The target, a DUF2195 family protein from Vibrio: MKFKFLTLLMFVSLNLNAGDTTVETFVHAVYTYGRDTGQAENMLVVKVSNPVQGCEDGFYISPEDNRTNSGFSSLLLSAFHANSKVYFAAYTHDLKIGQHCKAHSIGLVR

The starting binder, an antibody Fv: VH: EVQLVESGGGLIQPGGSLRLSCVVSGFTISTYRMSWIRQAPGKGLEWVSVILSDGNIHYADSVKGRFTISRDSSQNTLYLQMNSLRAEDTAVYYCARLSTIENAWGQGTLVTVSS VL: DIQMTQSPSPLSASVGDRVTITCQASQDIIFFLNWYQQKPGKAPKLLIHDAIHLEAGVPSRFSGSGSGTDFTFTISSLQPEDIATYYCQQSYSDSLTFGGGTKVEIK

Structure prediction before any mutation:
């Protein structure tokens, strides 16, 4: 039983080791930071309803990506209000800040 | 209900060894990062070690080479093997799940290293 | 490891006073800093995550601010039940280091 569960988690971990993770979950919280917060300015931080292995503190959208693509904040806001399932694709090895994974794409799903 | 219960503390002479245990309930230990934090009498909190959910491990510089963190998913238990103990290792040792969504701590177990 | 320096320690104040505690990181940690409260004989309790976000059930008199290397924790009107030691802790790295703590006392 536990070996089967560990093997399944290791398979998911091996997929994460391929540079990306994908998950469908629900948005618990979305934070953004205003001017004069230095590197935090325009970063989006997302907390999800179920912790994701390797991304245990959630996800972030970089200030540059959020600034250049308003779709990130729009989709996250819509998902939060509608309590809609959200797809995240994120980097799991490089570009992490602690256990916050950098998301490179998000989407609403049903 | 989430619970973390430490045990294995006690009095030991310098150079000795102890193994701390933390039995968790209400969650599966391997799905969360797990940490040891210690607090010397009258002093502040000191992070000691973490094992991430993927199995990666980090140690504070003060304990590297002497302490080993591990977990046993079948017993839902976190361990800290402490070797070559020194007087400055005297502290209450806490087991913690340090997550901004679900932060949880045990009650601590006292380790005293004294001649 | 990232060093976290807290001040003042200790701190005495009267009920109703505004209390301010600072925390300085040895490197830029963006805003990945948490604040904990520890009462005597108890395990620490998380109050604020990611510099500014109050945990559920935490009174609104508590607040956090800052980013980069300099962070501030504020109690807008000190209450008797706020007697505790307060710690900052960074989660920017996997080495989850704490500040030295600030003991808050009622004078």

The site combines strand residues Tyr31, Tyr33, Met43, Val45 and Lys47 with loops around positions 36–40, 49–57 and 93–100. Binder residues are marked HC (heavy chain) or LC (light chain), and unmarked residues are the target's. Numbering is sequential along each chain. All structures and binding effects here are computed predictions, not measurements.

What does LC Ser93→Trp do in CDR-L3? Predicted binding is unchanged. The serine only grazes Gly98, and the much larger tryptophan only grazes Gln99, so the ring seems to find no surface to settle on. The starting sequence remains the working design.

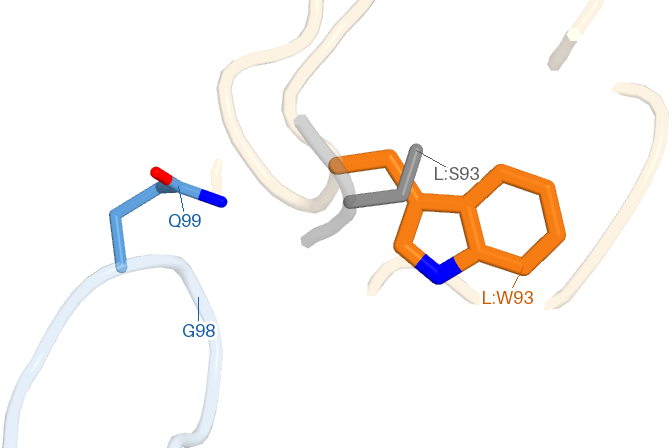
LC Ser93→Trp near Gly98 and Gln99, with the old side chain gray, the new one orange and target residues blue. Here and below, any dashes link polar atoms that lie close in one sampled model; some don't hold up in repeat predictions, and the text doesn't count them.

How about HC Asp54→Val with LC Tyr92→Phe? The pair is predicted to be neutral and is not kept. The valine, like the aspartate, stays at the fringe of Gln53. The phenylalanine preserves both the packing on Ile97 and the backbone hydrogen bond to Gly98, neither of which needs a hydroxyl.

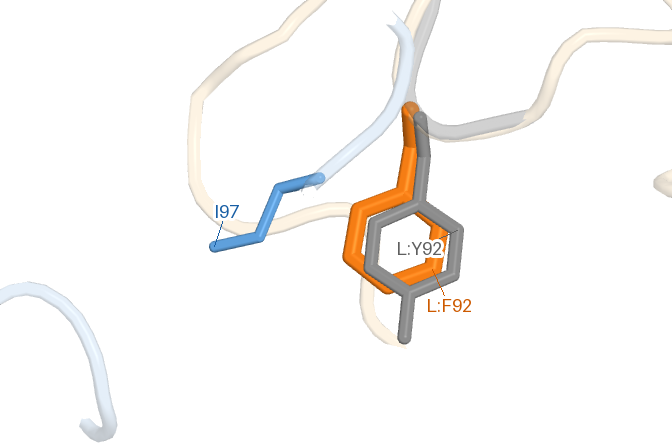
LC Tyr92→Phe beside Ile97.

What happens with HC Asp54→Leu and LC Ile30→Trp? Predicted binding is improved, and this mutant becomes the working design. The leucine packs against Gln53 and Gly54, where the aspartate hardly made contact. The tryptophan keeps the isoleucine's contacts with Gln39 and Ala40 and extends to Met43 and Ile97, a nonpolar patch well suited to a broad ring. Either mutation, or both, could supply the gain.

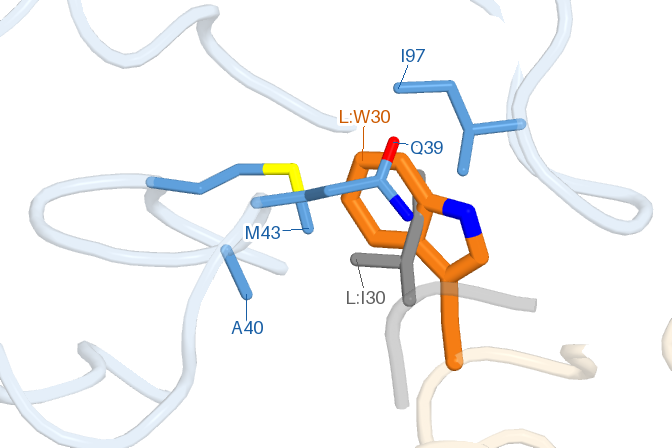
LC Ile30→Trp with Gln39, Ala40, Met43 and Ile97.

Does LC Ser91→Asn make a difference? It is predicted to be harmless, with no gain, and the serine stays. Loose contact with Asp57, Gly98 and Gln99 gives way to a hydrogen bond with Asp57. That bond may merely repay the cost of taking water away from the two polar groups.

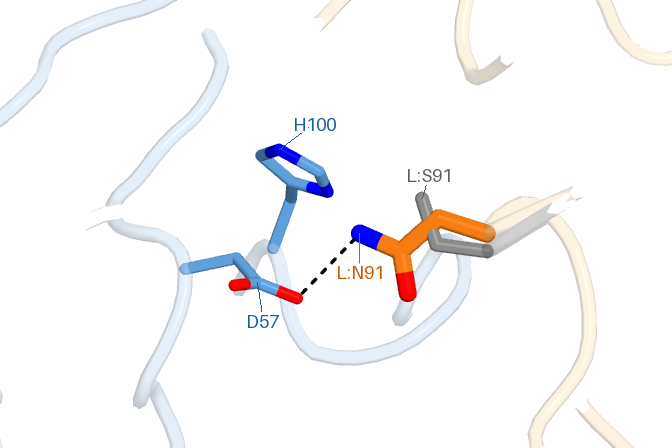
LC Ser91→Asn near Asp57 and His100, with the old binder overlaid on the new pose.

What about HC Ser53→Glu and HC Leu54→Arg, neighbors in CDR-H2? Predicted binding is sharply reduced, and both are discarded. The serine sits in a hydrogen-bond network with Gln53, Gly54 and Glu56. Glutamate loses those bonds and brings its negative charge close to Glu56, a plausible source of trouble. The arginine, meanwhile, gives up the leucine's packing on Gln53 and Gly54 and rests on His93.

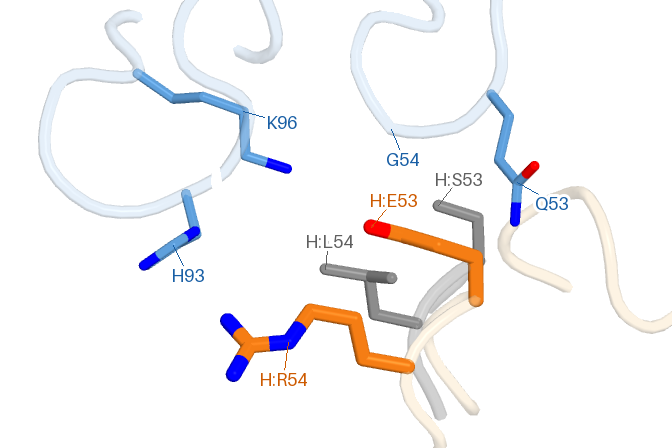
HC Ser53→Glu and HC Leu54→Arg with Gln53, Gly54, His93 and Lys96, the old binder overlaid on the new pose.

And HC Leu52→Ser with HC Ser53→Arg? This mutant is predicted to be deleterious and is set aside. HC position 52 only brushes Glu56 with either side chain. The arginine lies against Pro51 and Glu56 and keeps a backbone hydrogen bond to the latter, but forms no salt bridge and loses the serine's other bonds. With both charges now tried at HC position 53, a small hydroxyl side chain appears to fit better than either long one.

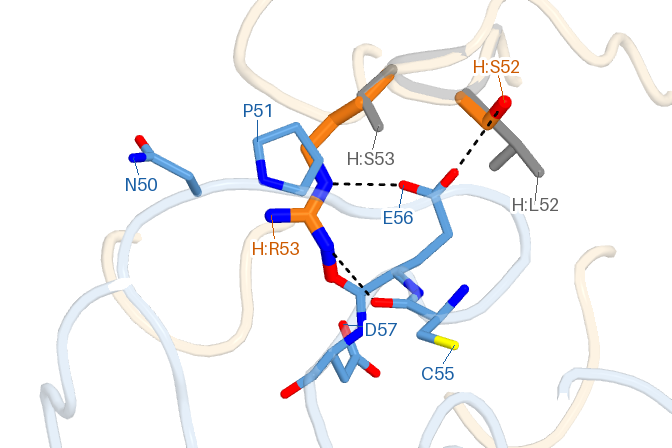
HC Leu52→Ser and HC Ser53→Arg near Pro51, Glu56 and Asp57, the old binder overlaid on the new pose.

What is the effect of HC Ile101→Asn in CDR-H3? It is predicted to be harmful, so the isoleucine stays. Isoleucine packs on His28 and Lys47, whereas asparagine makes only glancing contact with His28 and Val48. A histidine ring and a lysine's carbon chain both offer surface that a nonpolar side chain probably covers better.

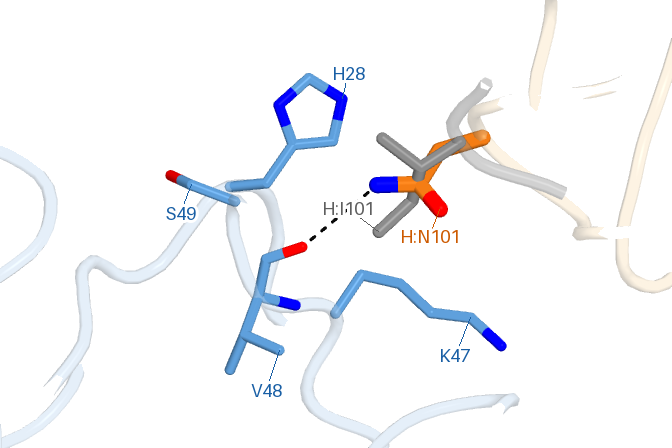
HC Ile101→Asn among His28, Lys47, Val48 and Ser49.

What if LC Trp30→Ile, a reversion, is paired with LC Ser91→Asp? Predicted binding is reduced, and neither is kept. The isoleucine falls short of Met43 and Ile97, and the aspartate puts a negative charge next to Asp57. Since the similarly sized but uncharged asparagine is tolerated at LC position 91, repulsion is a reasonable suspect, though the lost packing could matter as much.

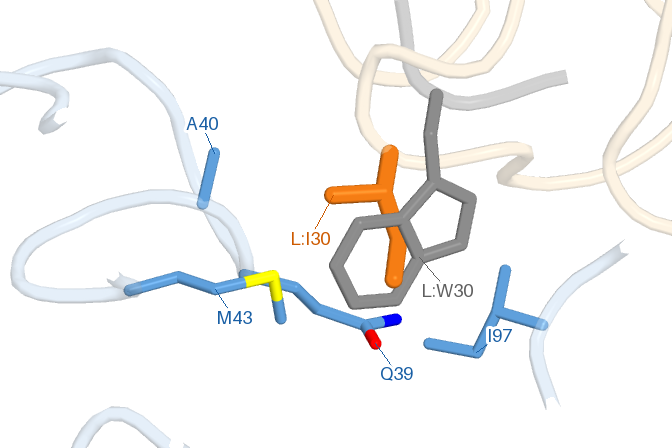
LC Trp30→Ile with Gln39, Ala40, Met43 and Ile97.

How do HC Leu52→Tyr and HC Ser99→Thr fare? Together they are predicted to be beneficial, and both enter the working design. Where the leucine only skimmed Glu56, the tyrosine packs on Glu56 and Gln99 and hydrogen-bonds to Gln99, making use of both ring and polar tip. The threonine comes lightly against Glu56 and Asp57, where the serine had no lasting contact. Gln99 also gains bonds to HC Arg33 and the CDR-L3 backbone, while losing one to LC Asp94. The tyrosine's role is more visible, but it is not tested alone.

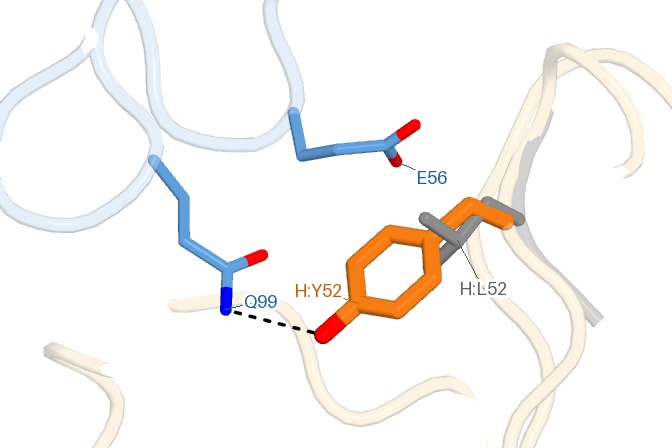
HC Leu52→Tyr beside Glu56 and Gln99.

What comes of HC Arg33→Lys with LC Trp30→His? The combination is predicted to be harmful and is dropped. Lysine reproduces the arginine's contacts, including the salt bridge to Asp57. Histidine gains a hydrogen bond to Gln39 and still reaches Ile97, but leaves Ala40 and Met43. That suggests the smaller ring is the cost, although HC Thr100 also loses a hydrogen bond to Lys47.

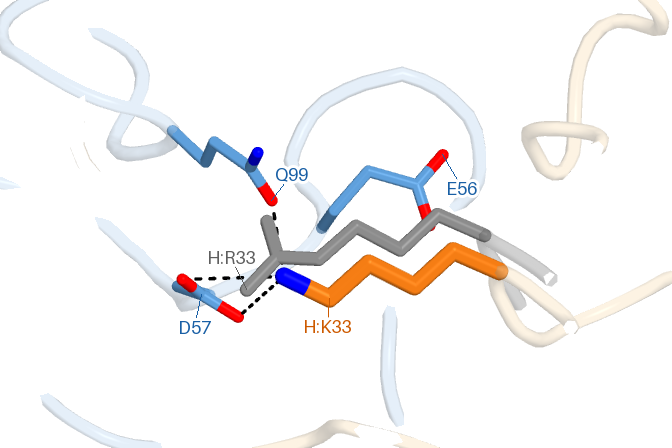
HC Arg33→Lys with Glu56, Asp57 and Gln99.

What does LC Phe31→Leu do in CDR-L1? Predicted binding is improved, and the leucine joins the working design. Both side chains pack on Tyr33 and Ala40, but leucine trades Met43 and Val45 for Thr37, which framework residue LC Ser67 now touches too. The smaller side chain may let the light chain sit more comfortably against that loop, though the contacts alone do not settle the reason.

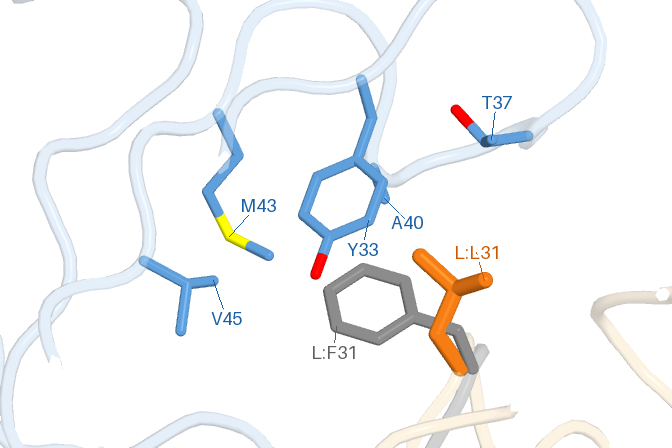
LC Phe31→Leu among Tyr33, Thr37, Ala40, Met43 and Val45.

Does LC Asp94→Asn matter? It is predicted to be neutral and is not adopted. Acid and amide alike are only just in contact with Gln99, so the charge seems to count for little here.

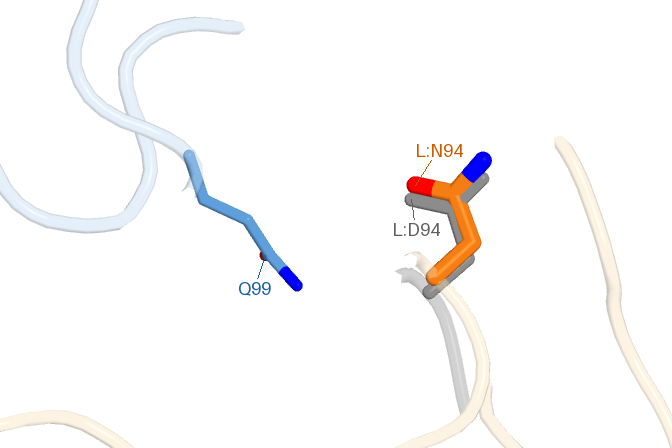
LC Asp94→Asn near Gln99.

What about LC Ile52→Pro in CDR-L2? Predicted binding is unchanged, and the working design stays as it is. The isoleucine's faint contact with Tyr33 disappears. Elsewhere, LC Ser67 gains a hydrogen bond to the backbone of Asp36, and HC Ile101 slips off His28.

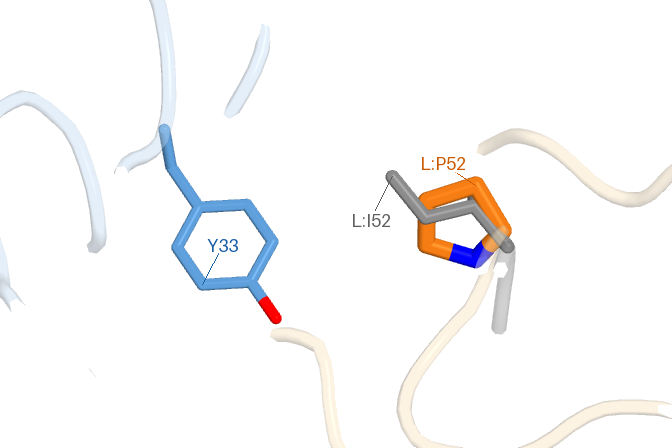
LC Ile52→Pro near Tyr33.

What happens when LC Leu31→Ile is combined with LC Ile52→Pro and LC Asp94→Asn? The triple mutant is predicted to be beneficial and becomes the working design. The isoleucine keeps Tyr33, Thr37 and Ala40 and adds Met43, which LC Phe32 now reaches as well. The proline only grazes Tyr33, while the asparagine now hydrogen-bonds to Gln99. Those two mutations are each neutral alone, which points toward the isoleucine's differently branched shape, but the three may also act together.

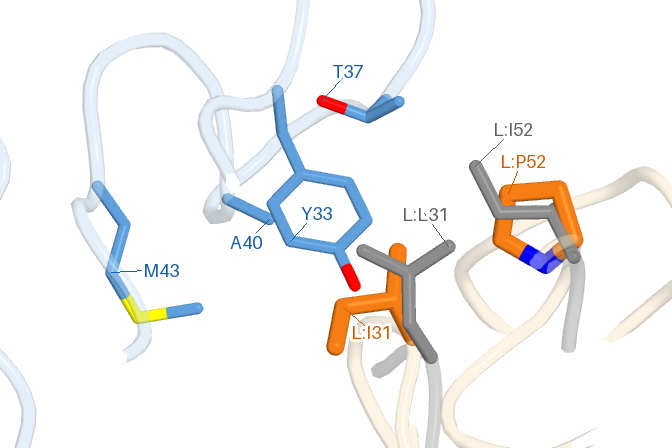
LC Leu31→Ile and LC Ile52→Pro with Tyr33, Thr37, Ala40 and Met43.

How does HC Arg33→Asn fare alongside LC Ser91→Lys? Predicted binding is reduced, and both are rejected. The asparagine loses the arginine's salt bridge to Asp57, its backbone bond to Glu56 and its packing on Glu56 and Gln99. The lysine forms its own salt bridge to Asp57, but HC Thr100 stops hydrogen-bonding to that residue. Supplying the positive charge from the light chain apparently cannot replace the surrounding network.

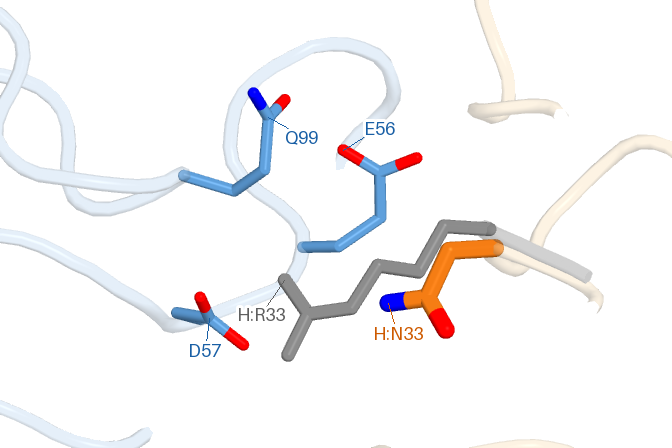
HC Arg33→Asn with Glu56, Asp57 and Gln99.

And HC Ser53→Glu with LC Phe32→Trp? This pair is predicted to be strongly deleterious and is not kept. The tryptophan retains the phenylalanine's packing on Met43, Ile97, Gly98 and His100 and adds Val45. The glutamate again loses the serine's hydrogen bonds and sits close to Glu56, and HC Thr100 comes away from Asp57. Both mutants carrying this glutamate suffer a large predicted loss, making it the likelier cause and leaving the tryptophan's own effect unknown.

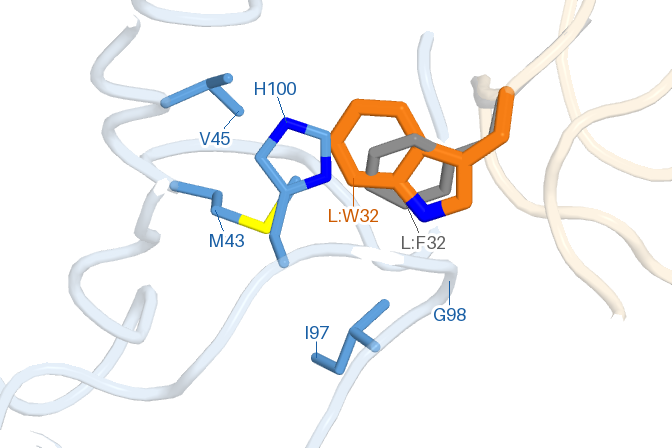
LC Phe32→Trp among Met43, Val45, Ile97, Gly98 and His100.

The best design overall carries HC Leu52→Tyr, HC Asp54→Leu, HC Ser99→Thr, LC Ile30→Trp, LC Phe31→Ile, LC Ile52→Pro and LC Asp94→Asn. Its predicted binding is greatly improved over the start, and its interface is modelled with confidence.

Its sequence: VH: EVQLVESGGGLIQPGGSLRLSCVVSGFTISTYRMSWIRQAPGKGLEWVSVIYSLGNIHYADSVKGRFTISRDSSQNTLYLQMNSLRAEDTAVYYCARLTTIENAWGQGTLVTVSS VL: DIQMTQSPSPLSASVGDRVTITCQASQDIWIFLNWYQQKPGKAPKLLIHDAPHLEAGVPSRFSGSGSGTDFTFTISSLQPEDIATYYCQQSYSNSLTFGGGTKVEIK

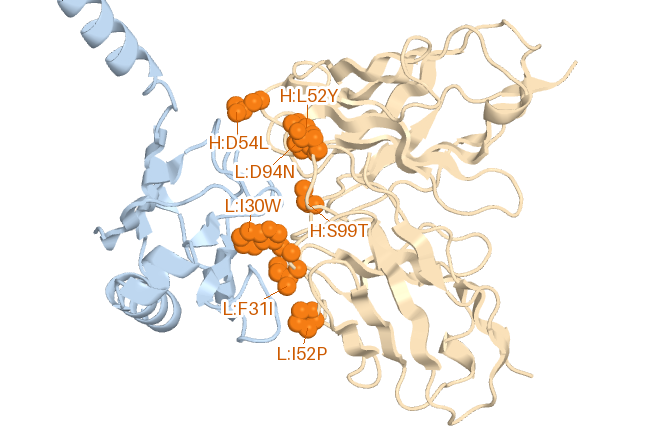
The final complex, with the target pale blue, the binder pale orange and side chains that differ from the start as orange spheres.

So what does this target want? Around Ala40, Met43 and Ile97, the predictions favor nonpolar coverage from CDR-L1: a broad ring at LC position 30, a branched aliphatic side chain at LC position 31, and the retained LC Phe32. Nearby, LC His49 and LC His53 engage Tyr31 and Tyr33, and LC Asp50 pairs with Lys47, though none of these three is varied.

At Glu56 and Asp57, the predictions favor a long, positively charged side chain at HC position 33 and a small hydrogen-bonding serine at HC position 53, with HC Thr100 also bonding to Asp57. The preferred design flanks that serine with HC Tyr52 against Glu56 and Gln99 and HC Leu54 against Gln53 and Gly54. CDR-L3 offers hydrogen bonds to Gln99, and HC position 101 does better with isoleucine than asparagine.

The predictions disfavor mutants that put an acid beside Glu56 or Asp57, lengthen HC Ser53 or shrink LC Trp30. They also give little reward for extra bulk at LC position 93, where it finds nothing to pack against.